The binder is a 63-residue minibinder whose two helices lie against chorismate mutase, a bacterial enzyme.

Target, chorismate mutase: MNGGRGAGAGERPRPDPPGATDGGVTELRERIGAVDREILDAVARRLELARRIGARKRDAASATLDPEREAAVIRRAVETGRELGLPAEAVRELFWTLVGLCRSAQLDSG

Starting design: SREERMAELLRQYEEIFWPYVDVWFQIDDKEGKDDEALKRLKAEHDEYGAQLNAISAELSKLQ

Predicted starting complex, target first:
Amino acid sequence: MNGGRGAGAGERPRPDPPGATDGGVTELRERIGAVDREILDAVARRLELARRIGARKRDAASATLDPEREAAVIRRAVETGRELGLPAEAVRELFWTLVGLCRSAQLDSG
Amino acid sequence: SREERMAELLRQYEEIFWPYVDVWFQIDDKEGKDDEALKRLKAEHDEYGAQLNAISAELSKLQ
């Protein structure tokens, strides 16, 4: 009846896992990307909280920006970062930028 | 305009905020070690703080 069948077209979406040939660097970069998303999600949530704080201070007719509290936030971030093994100078610079971003959100600038 | 004035005040605030934080960390580093240097740093910190509070007050008036 039927002779032998020819082989079907085999398809391999990915012949080798990327980690097997580059020491796992590609997989680690993908995992860093997921962490980056978590960081951005936390930043967005922080911005929303800053907007709400600014609105509450305007409603209460109080000064919106509080430089002593902003500096205290940076100090606490450095202390927390130290407990997590993060370099103090890097954490200070990261939170300087983050506090600045949230400062604009408190002013409802935009 | 009002928006231009607020943007300028915010720029000035940010220029002062970096050295304000920096001097504050220097104070923390010298606590209990050098009374004369510490006194000078605290005076600088107080001056930066006063400038930041004045700008904050101006920004609040413009909102």

What does this site ask of a binder? Its surface is mixed. Greasy side chains (L65, P67, A71, I74, V78, W96, L107) sit among charged ones: E68, E70 and E93 are negative, while R75, R82, R92 and R103 are positive. A binder must cover the first group without leaving the second unpaired. The starting design does most of this with helix 1, where Y13, F17, W18, Y20 and F25 lie on the greasy patches, E14 pairs with target R103 and D22 with target R92. Helix 2 and the chain end add L52, S56, S60 and Q63 near the loop at T64 and L65. Every structure and binding effect described here is computed; nothing has been measured.

Design 1: positions 13, 17 and 63

What happens with Y to R at position 13, F to E at position 17 and Q to R at position 63? In the starting design, Y13 packs against target L65, P67, E70 and R103 and hydrogen-bonds to E70. F17 covers E70, A71, I74 and W96, and Q63 hydrogen-bonds to T64 and rests on R58.

The result is a large predicted loss, so the start remains the best design so far. The model gives no clear placement for this binder, so new contacts cannot be read. A likely reason is charge: R13 would sit near target R103, and E17 near E70 on a largely greasy patch.

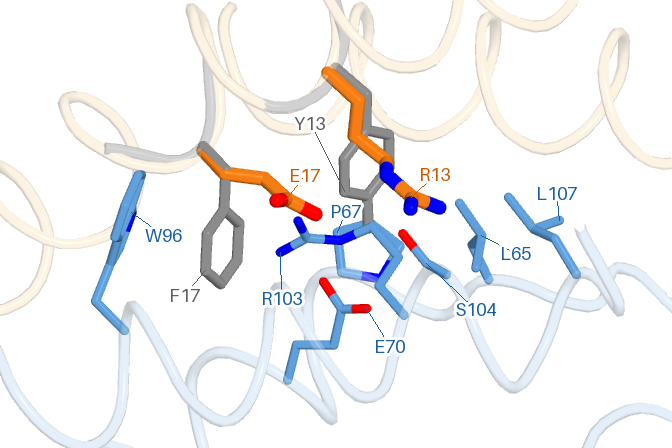
Y13R and F17E laid onto the earlier design's pose, with old side chains gray, new ones orange and target residues, including E70, W96 and R103, blue. Throughout, dashed lines are the polar contacts of just the one model drawn; some don't hold up in repeat predictions, and the text doesn't count them.

Design 2: positions 20, 22 and 63

Now take Y to V at position 20, D to S at position 22 and Q to D at position 63. Which contacts are at stake? Y20 lies on target P67 and A71, D22 forms a salt bridge with R92, and Q63 holds T64 and touches R58.

There is a large predicted loss, and the best design so far is unchanged. Again the binder has no reliable computed position. Serine carries no charge to pair with R92, which probably contributes, though the three substitutions cannot be separated.

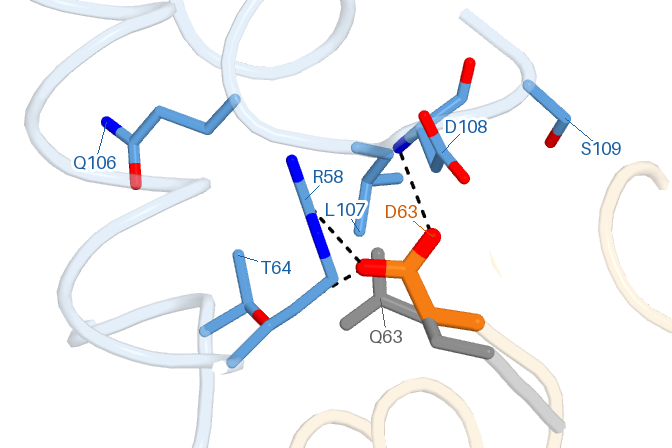
Q63D beside target residues R58, T64 and L107.

Design 3: positions 14, 17 and 52

Can aliphatic side chains take over in helix 1? The substitutions are E to L at position 14, F to L at position 17 and L to F at position 52. E14 pairs with target R103, F17 spans E70, A71, I74 and W96, and L52 of helix 2 packs on P67.

The prediction is again a large loss, and nothing is carried forward. No trustworthy contacts emerge for the new side chains. The design gives up the charge that met R103 and an aromatic ring beside W96; either may matter, and the data do not say which.

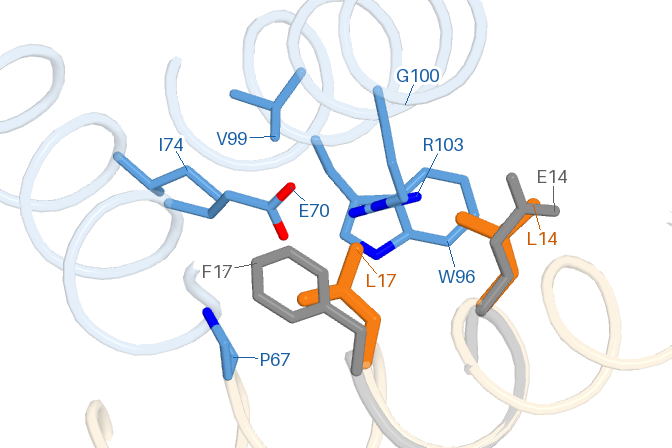
E14L and F17L laid onto the earlier design's pose, near target residues I74, W96 and R103.

Design 4: positions 14 and 56

What if position 14 goes from E to Y and position 56 from S to I? E14 still has its salt bridge with target R103. S56, on helix 2, packs on L65 and hydrogen-bonds to that residue's backbone.

A large predicted loss follows, and the start is still the best design so far. The model cannot settle where the binder sits. Isoleucine's side chain cannot form the hydrogen bond that serine makes to L65, a plausible part of the cost.

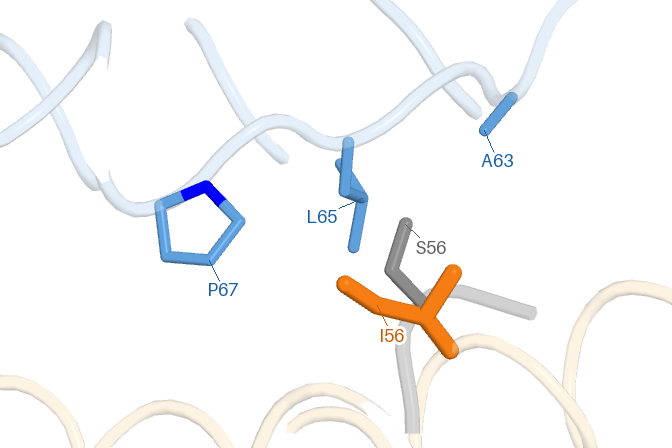
S56I beside target residues A63, L65 and P67.

Design 5: positions 18 and 25

How do W to Y at position 18 and F to L at position 25 fare? W18 packs on target E93 and W96, while F25 packs on I74, V78 and R92.

This design brings a predicted gain. Both substitutions are kept, and it becomes the best design so far. Y18 still packs on E93 and W96 and adds a hydrogen bond to E93. L25 now rests on R75 and R92. Elsewhere, the binder's D28 gains a salt bridge with R75, W24 reaches E68, and V21 loses R92. The added polar pairings may explain the gain, but the two substitutions are not tested apart.

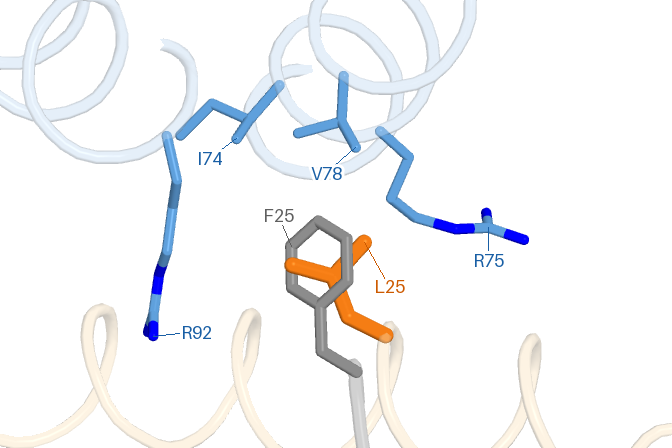
F25L beside target residues I74, R75, V78 and R92.

Design 6: positions 13, 22 and 25

From this new best, what do Y to L at position 13, D to S at position 22 and L to Y at position 25 do? Y13 has its packing and its hydrogen bond to target E70, D22 pairs with R92, and L25 lies on R75 and R92.

The answer is a large predicted loss, and the substitutions are dropped. No dependable pose is available. Leucine cannot hydrogen-bond to E70 and serine cannot pair with R92, so lost polar partners are a reasonable suspicion.

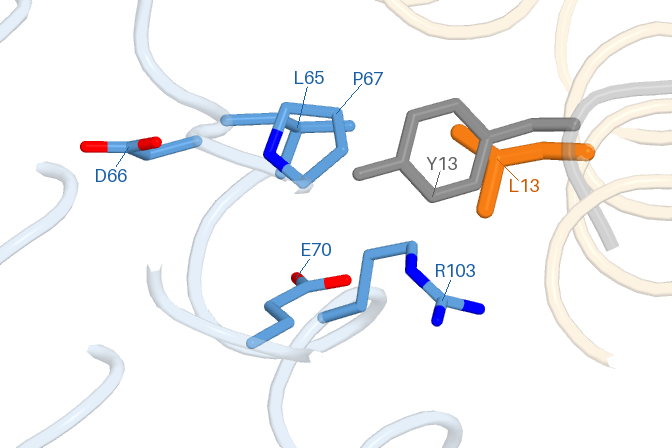
Y13L beside target residues L65, P67, E70 and R103.

Design 7: positions 14, 18 and 20

Next come E to K at position 14, Y to M at position 18 and Y to M at position 20. E14 pairs with target R103, Y18 hydrogen-bonds to E93 and packs on W96, and Y20 covers P67 and A71.

Predicted binding suffers a large loss, and the best design so far stands. The computed binding position is too uncertain to interpret. Lysine would put a positive charge near the positive R103, which likely hurts; the methionines may hurt too.

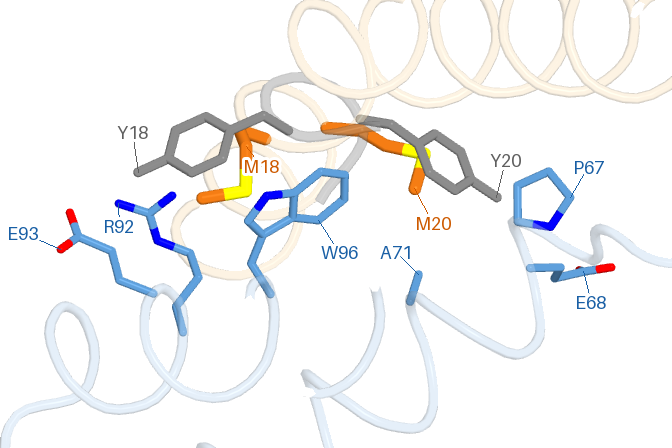
Y18M and Y20M near target residues P67, A71, E93 and W96.

Design 8: positions 6, 14 and 45

Is the E14 salt bridge essential? Here E becomes I at position 14, alongside M to K at position 6 and H to A at position 45. E14 pairs with target R103; M6 and H45 have no steady contact with the target.

A predicted gain results, and all three substitutions are carried forward in a new best design so far. I14 packs on W96 instead of pairing with R103, while K6 and A45 still touch nothing steadily. W24 loses E68 and A71. Greasy contact with W96 may repay the lost salt bridge, but K6 and A45 could also contribute through the binder itself.

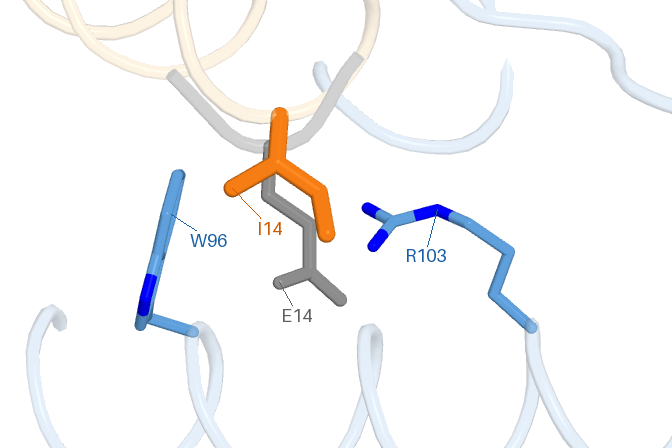
E14I beside target residues W96 and R103.

Design 9: positions 18, 25 and 29

Would larger side chains help here? Y goes to W at position 18, L to F at position 25 and D to E at position 29. Y18 now packs on target W96 alone, L25 on R75, V78 and R92, and D29 forms a salt bridge with R82.

The design shows a predicted loss, so the previous best stays. W18 packs on R92 and W96, with a backbone hydrogen bond to R92, and F25 adds I74. E29, however, has no steady partner. The missing salt bridge with R82 is one likely cost, since packing alone has grown.

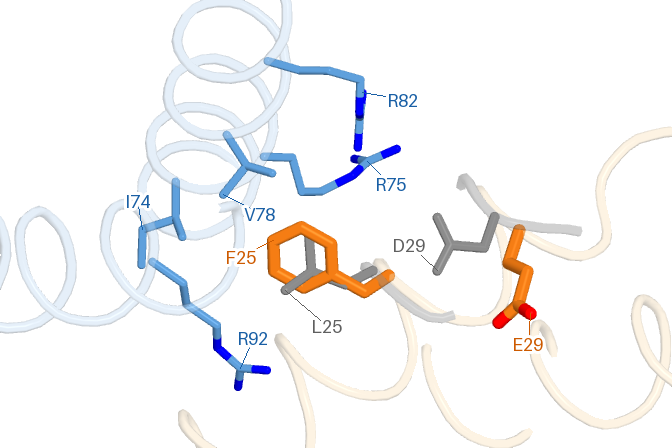
L25F and D29E near target residues I74, R75, V78, R82 and R92.

Design 10: positions 18, 54 and 59

What does an acid do at position 18? The substitutions are Y to D there, A to Y at position 54 and L to I at position 59. Y18 packs on target W96, A54 touches nothing steadily, and L59 packs on L65.

Here there is a predicted gain, and all three substitutions enter the best design so far. D18 forms a salt bridge and a backbone hydrogen bond with R92. Y54 makes no steady contact, and I59 only grazes L65 and L107. V21 gains R92 but loses A71. The opposite charge facing R92 is the clearest candidate for the gain, though not an isolated one.

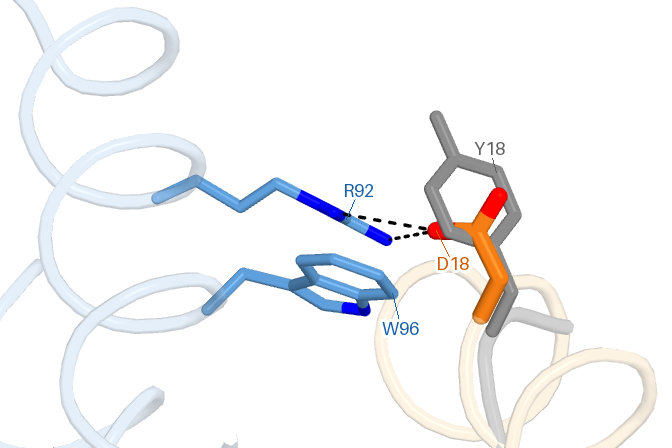
Y18D beside target residues R92 and W96.

Design 11: positions 13, 17 and 21

Can the middle of helix 1 take Y to W at position 13, F to R at position 17 and V to Y at position 21? Y13 and F17 keep their original contacts, and V21 packs on target I74 and R92.

A large predicted loss rules the design out. The model offers no settled arrangement to inspect. Arginine's charge suits the greasy A71 and I74 poorly, which may be part of the problem.

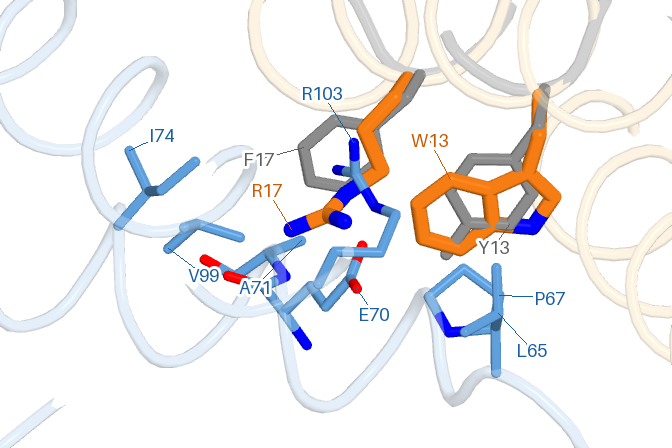
Y13W and F17R laid onto the earlier design's pose, near target residues P67, E70, I74 and R103.

Design 12: positions 13, 25 and 63

Consider Y to R at position 13, L to N at position 25 and Q to V at position 63. Y13 holds target E70 and its neighbours, L25 packs on R75, V78 and R92, and Q63 now only brushes L107.

Predicted binding falls by a large margin, and the best design so far is kept. Where the new side chains would land is unclear. R13 would again bring positive charge close to R103, a probable handicap.

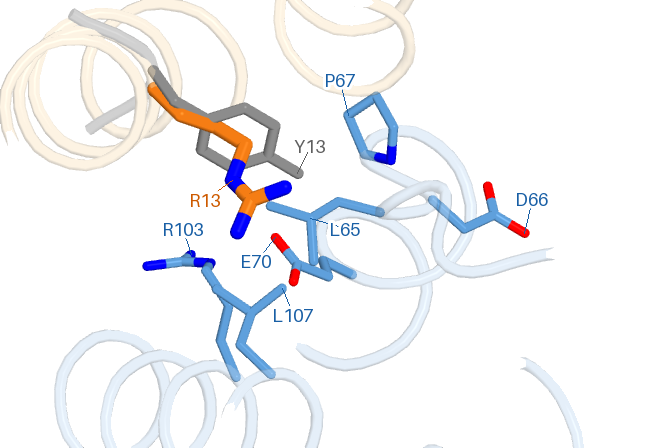
Y13R laid onto the earlier design's pose, near target residues P67, E70 and R103.

Design 13: positions 13, 18 and 22

How much do small polar changes matter? Y becomes F at position 13, D becomes P at position 18 and D becomes N at position 22. Y13 hydrogen-bonds to target E70, and both D18 and D22 form salt bridges with R92.

It is a large predicted loss, this time with a readable pose. F13 keeps all of Y13's packing but not its hydrogen bond. P18 packs on W96, and N22 scarcely meets R92 or W96. V21 regains A71 but loses R92, and I14 loses W96. Removing both negative charges facing R92 is the likeliest reason.

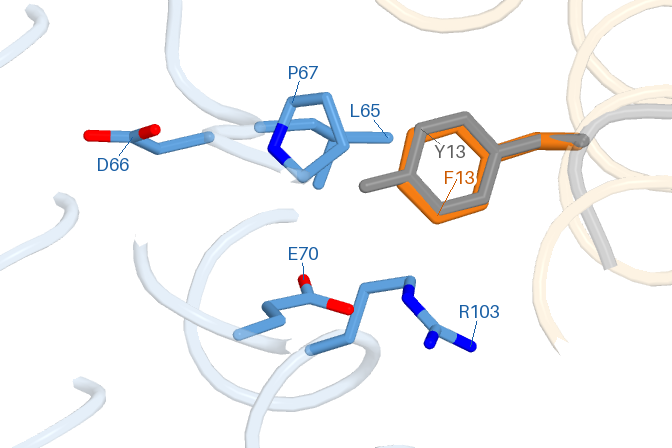
Y13F beside target residues L65, P67, E70 and R103.

Design 14: positions 18, 19 and 25

Does the loss persist with D22 intact? The substitutions are D to P at position 18, P to K at position 19 and L to F at position 25. D18 is bound to target R92, P19 has no steady contact, and L25 packs on R75, V78 and R92.

The loss is large once more, by prediction, and nothing carries over. P18 packs on W96, K19 touches nothing steadily, and F25 adds I74. V21 gains A71 and W96 but loses R92, N53 reaches P67, I14 leaves W96, and D29 loses its salt bridge with R82. Fewer charge pairs probably outweigh the extra packing.

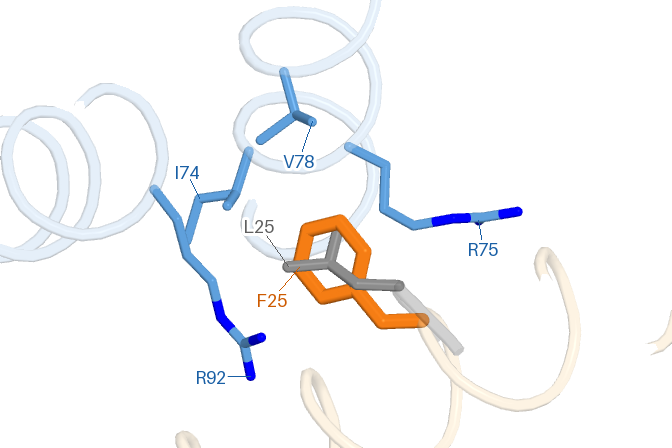
L25F beside target residues I74, R75, V78 and R92.

Design 15: positions 25, 29 and 60

What follows from L to F at position 25, D to E at position 29 and S to A at position 60? L25 has its usual packing, D29 pairs with target R82, and S60 hydrogen-bonds to the backbone of T64.

There is a predicted loss, less severe than the last, and the best design so far holds. F25 adds I74, E29 finds no steady partner, and A60 merely skims S62, A63 and T64. F17 gains P67 and V21 gains A71, but V21 loses R92 and D18 loses its backbone hydrogen bond there. Lost polar contacts offer a plausible explanation.

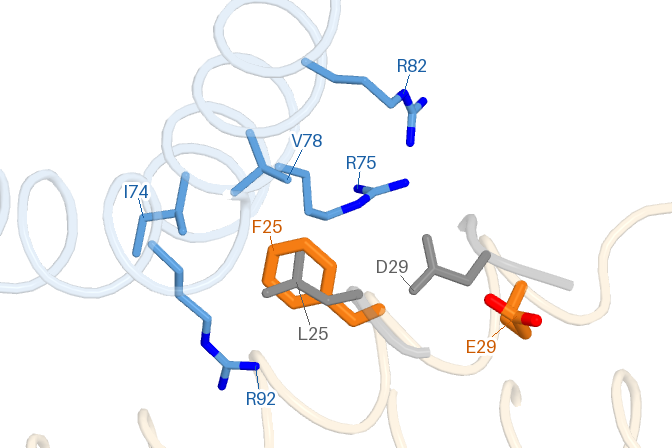
L25F and D29E near target residues I74, V78, R82 and R92.

Design 16: positions 18, 25 and 54

Could an aromatic return to position 18? This design has D to W there, L to F at position 25 and Y to A at position 54. D18 pairs with target R92, L25 packs as before, and Y54 has no steady contact.

The outcome is a large predicted loss. W18 packs on W96, F25 adds I74, and A54 touches nothing steadily. V21 trades R92 for A71, and D29 loses R82. Giving up the negative charge at R92 fits the result.

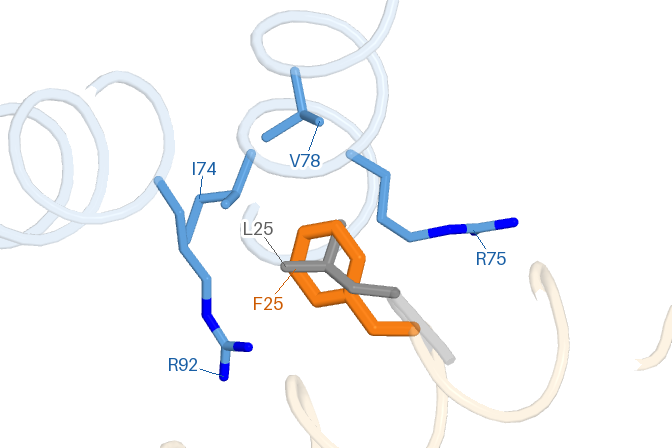
L25F beside target residues I74, R75, V78 and R92.

Design 17: positions 17 and 28

Finally, what of F to R at position 17 and D to Y at position 28? F17 covers target E70, A71, I74 and W96, and D28 forms a salt bridge with R75.

A large predicted loss leaves the best design so far in place. The new contacts cannot be resolved. Tyrosine has no negative charge for R75, and R17 puts a charge on a greasy patch; both may count.

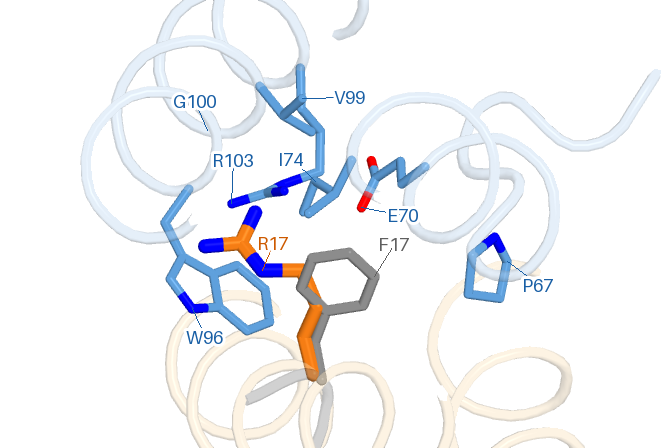
F17R beside target residues E70, I74, W96 and R103.

What this target wants

The best design overall is the tenth, with a large predicted gain over the start.

Final design: SREERKAELLRQYIEIFDPYVDVWLQIDDKEGKDDEALKRLKAEADEYGAQLNYISAEISKLQ

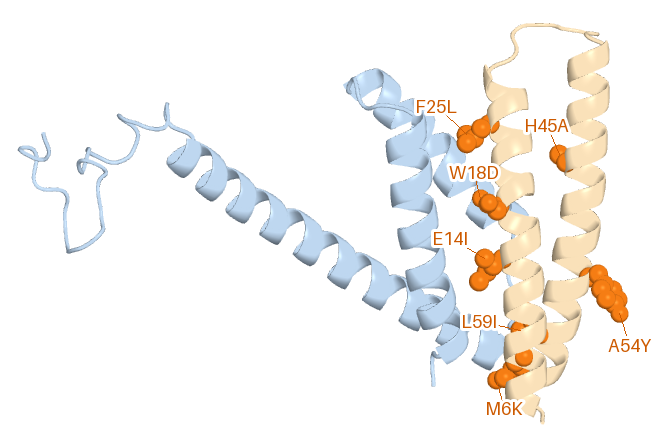
The whole final complex, with the target pale blue, the binder pale orange and the side chains that differ from the start shown as orange spheres.

The predictions favor a helix 1 that alternates between greasy cover and negative charge. Position 13 favors tyrosine, which packs on target L65 and P67 and hydrogen-bonds to E70; R, L, W and F there all appear in losing designs. Position 17 favors phenylalanine over E, L or R, against A71, I74 and W96. Y20 covers P67 and A71, and neither V nor M fares well in its place. Because these substitutions came in groups, their separate costs remain unknown.

The arginines call for acids. D18 and D22 face R92, D28 faces R75 and D29 faces R82. Replacing D18 with P or W accompanies large predicted losses, and even D to E at position 29 coincides with a lost salt bridge. R103 is less demanding: isoleucine at position 14, packing on W96, belongs to a winning design, while L, Y and K belong to losing ones. At position 25 leucine is favored, since phenylalanine adds contact with I74 yet never appears in a winning substitution.

On helix 2, small polar serines at positions 56 and 60 suit the exposed backbone of L65 and T64, and L52 suits P67. What to avoid, as far as these grouped tests can show, is positive charge near R103, any charge on the greasy patch under F17, and extra bulk bought at the price of a salt bridge.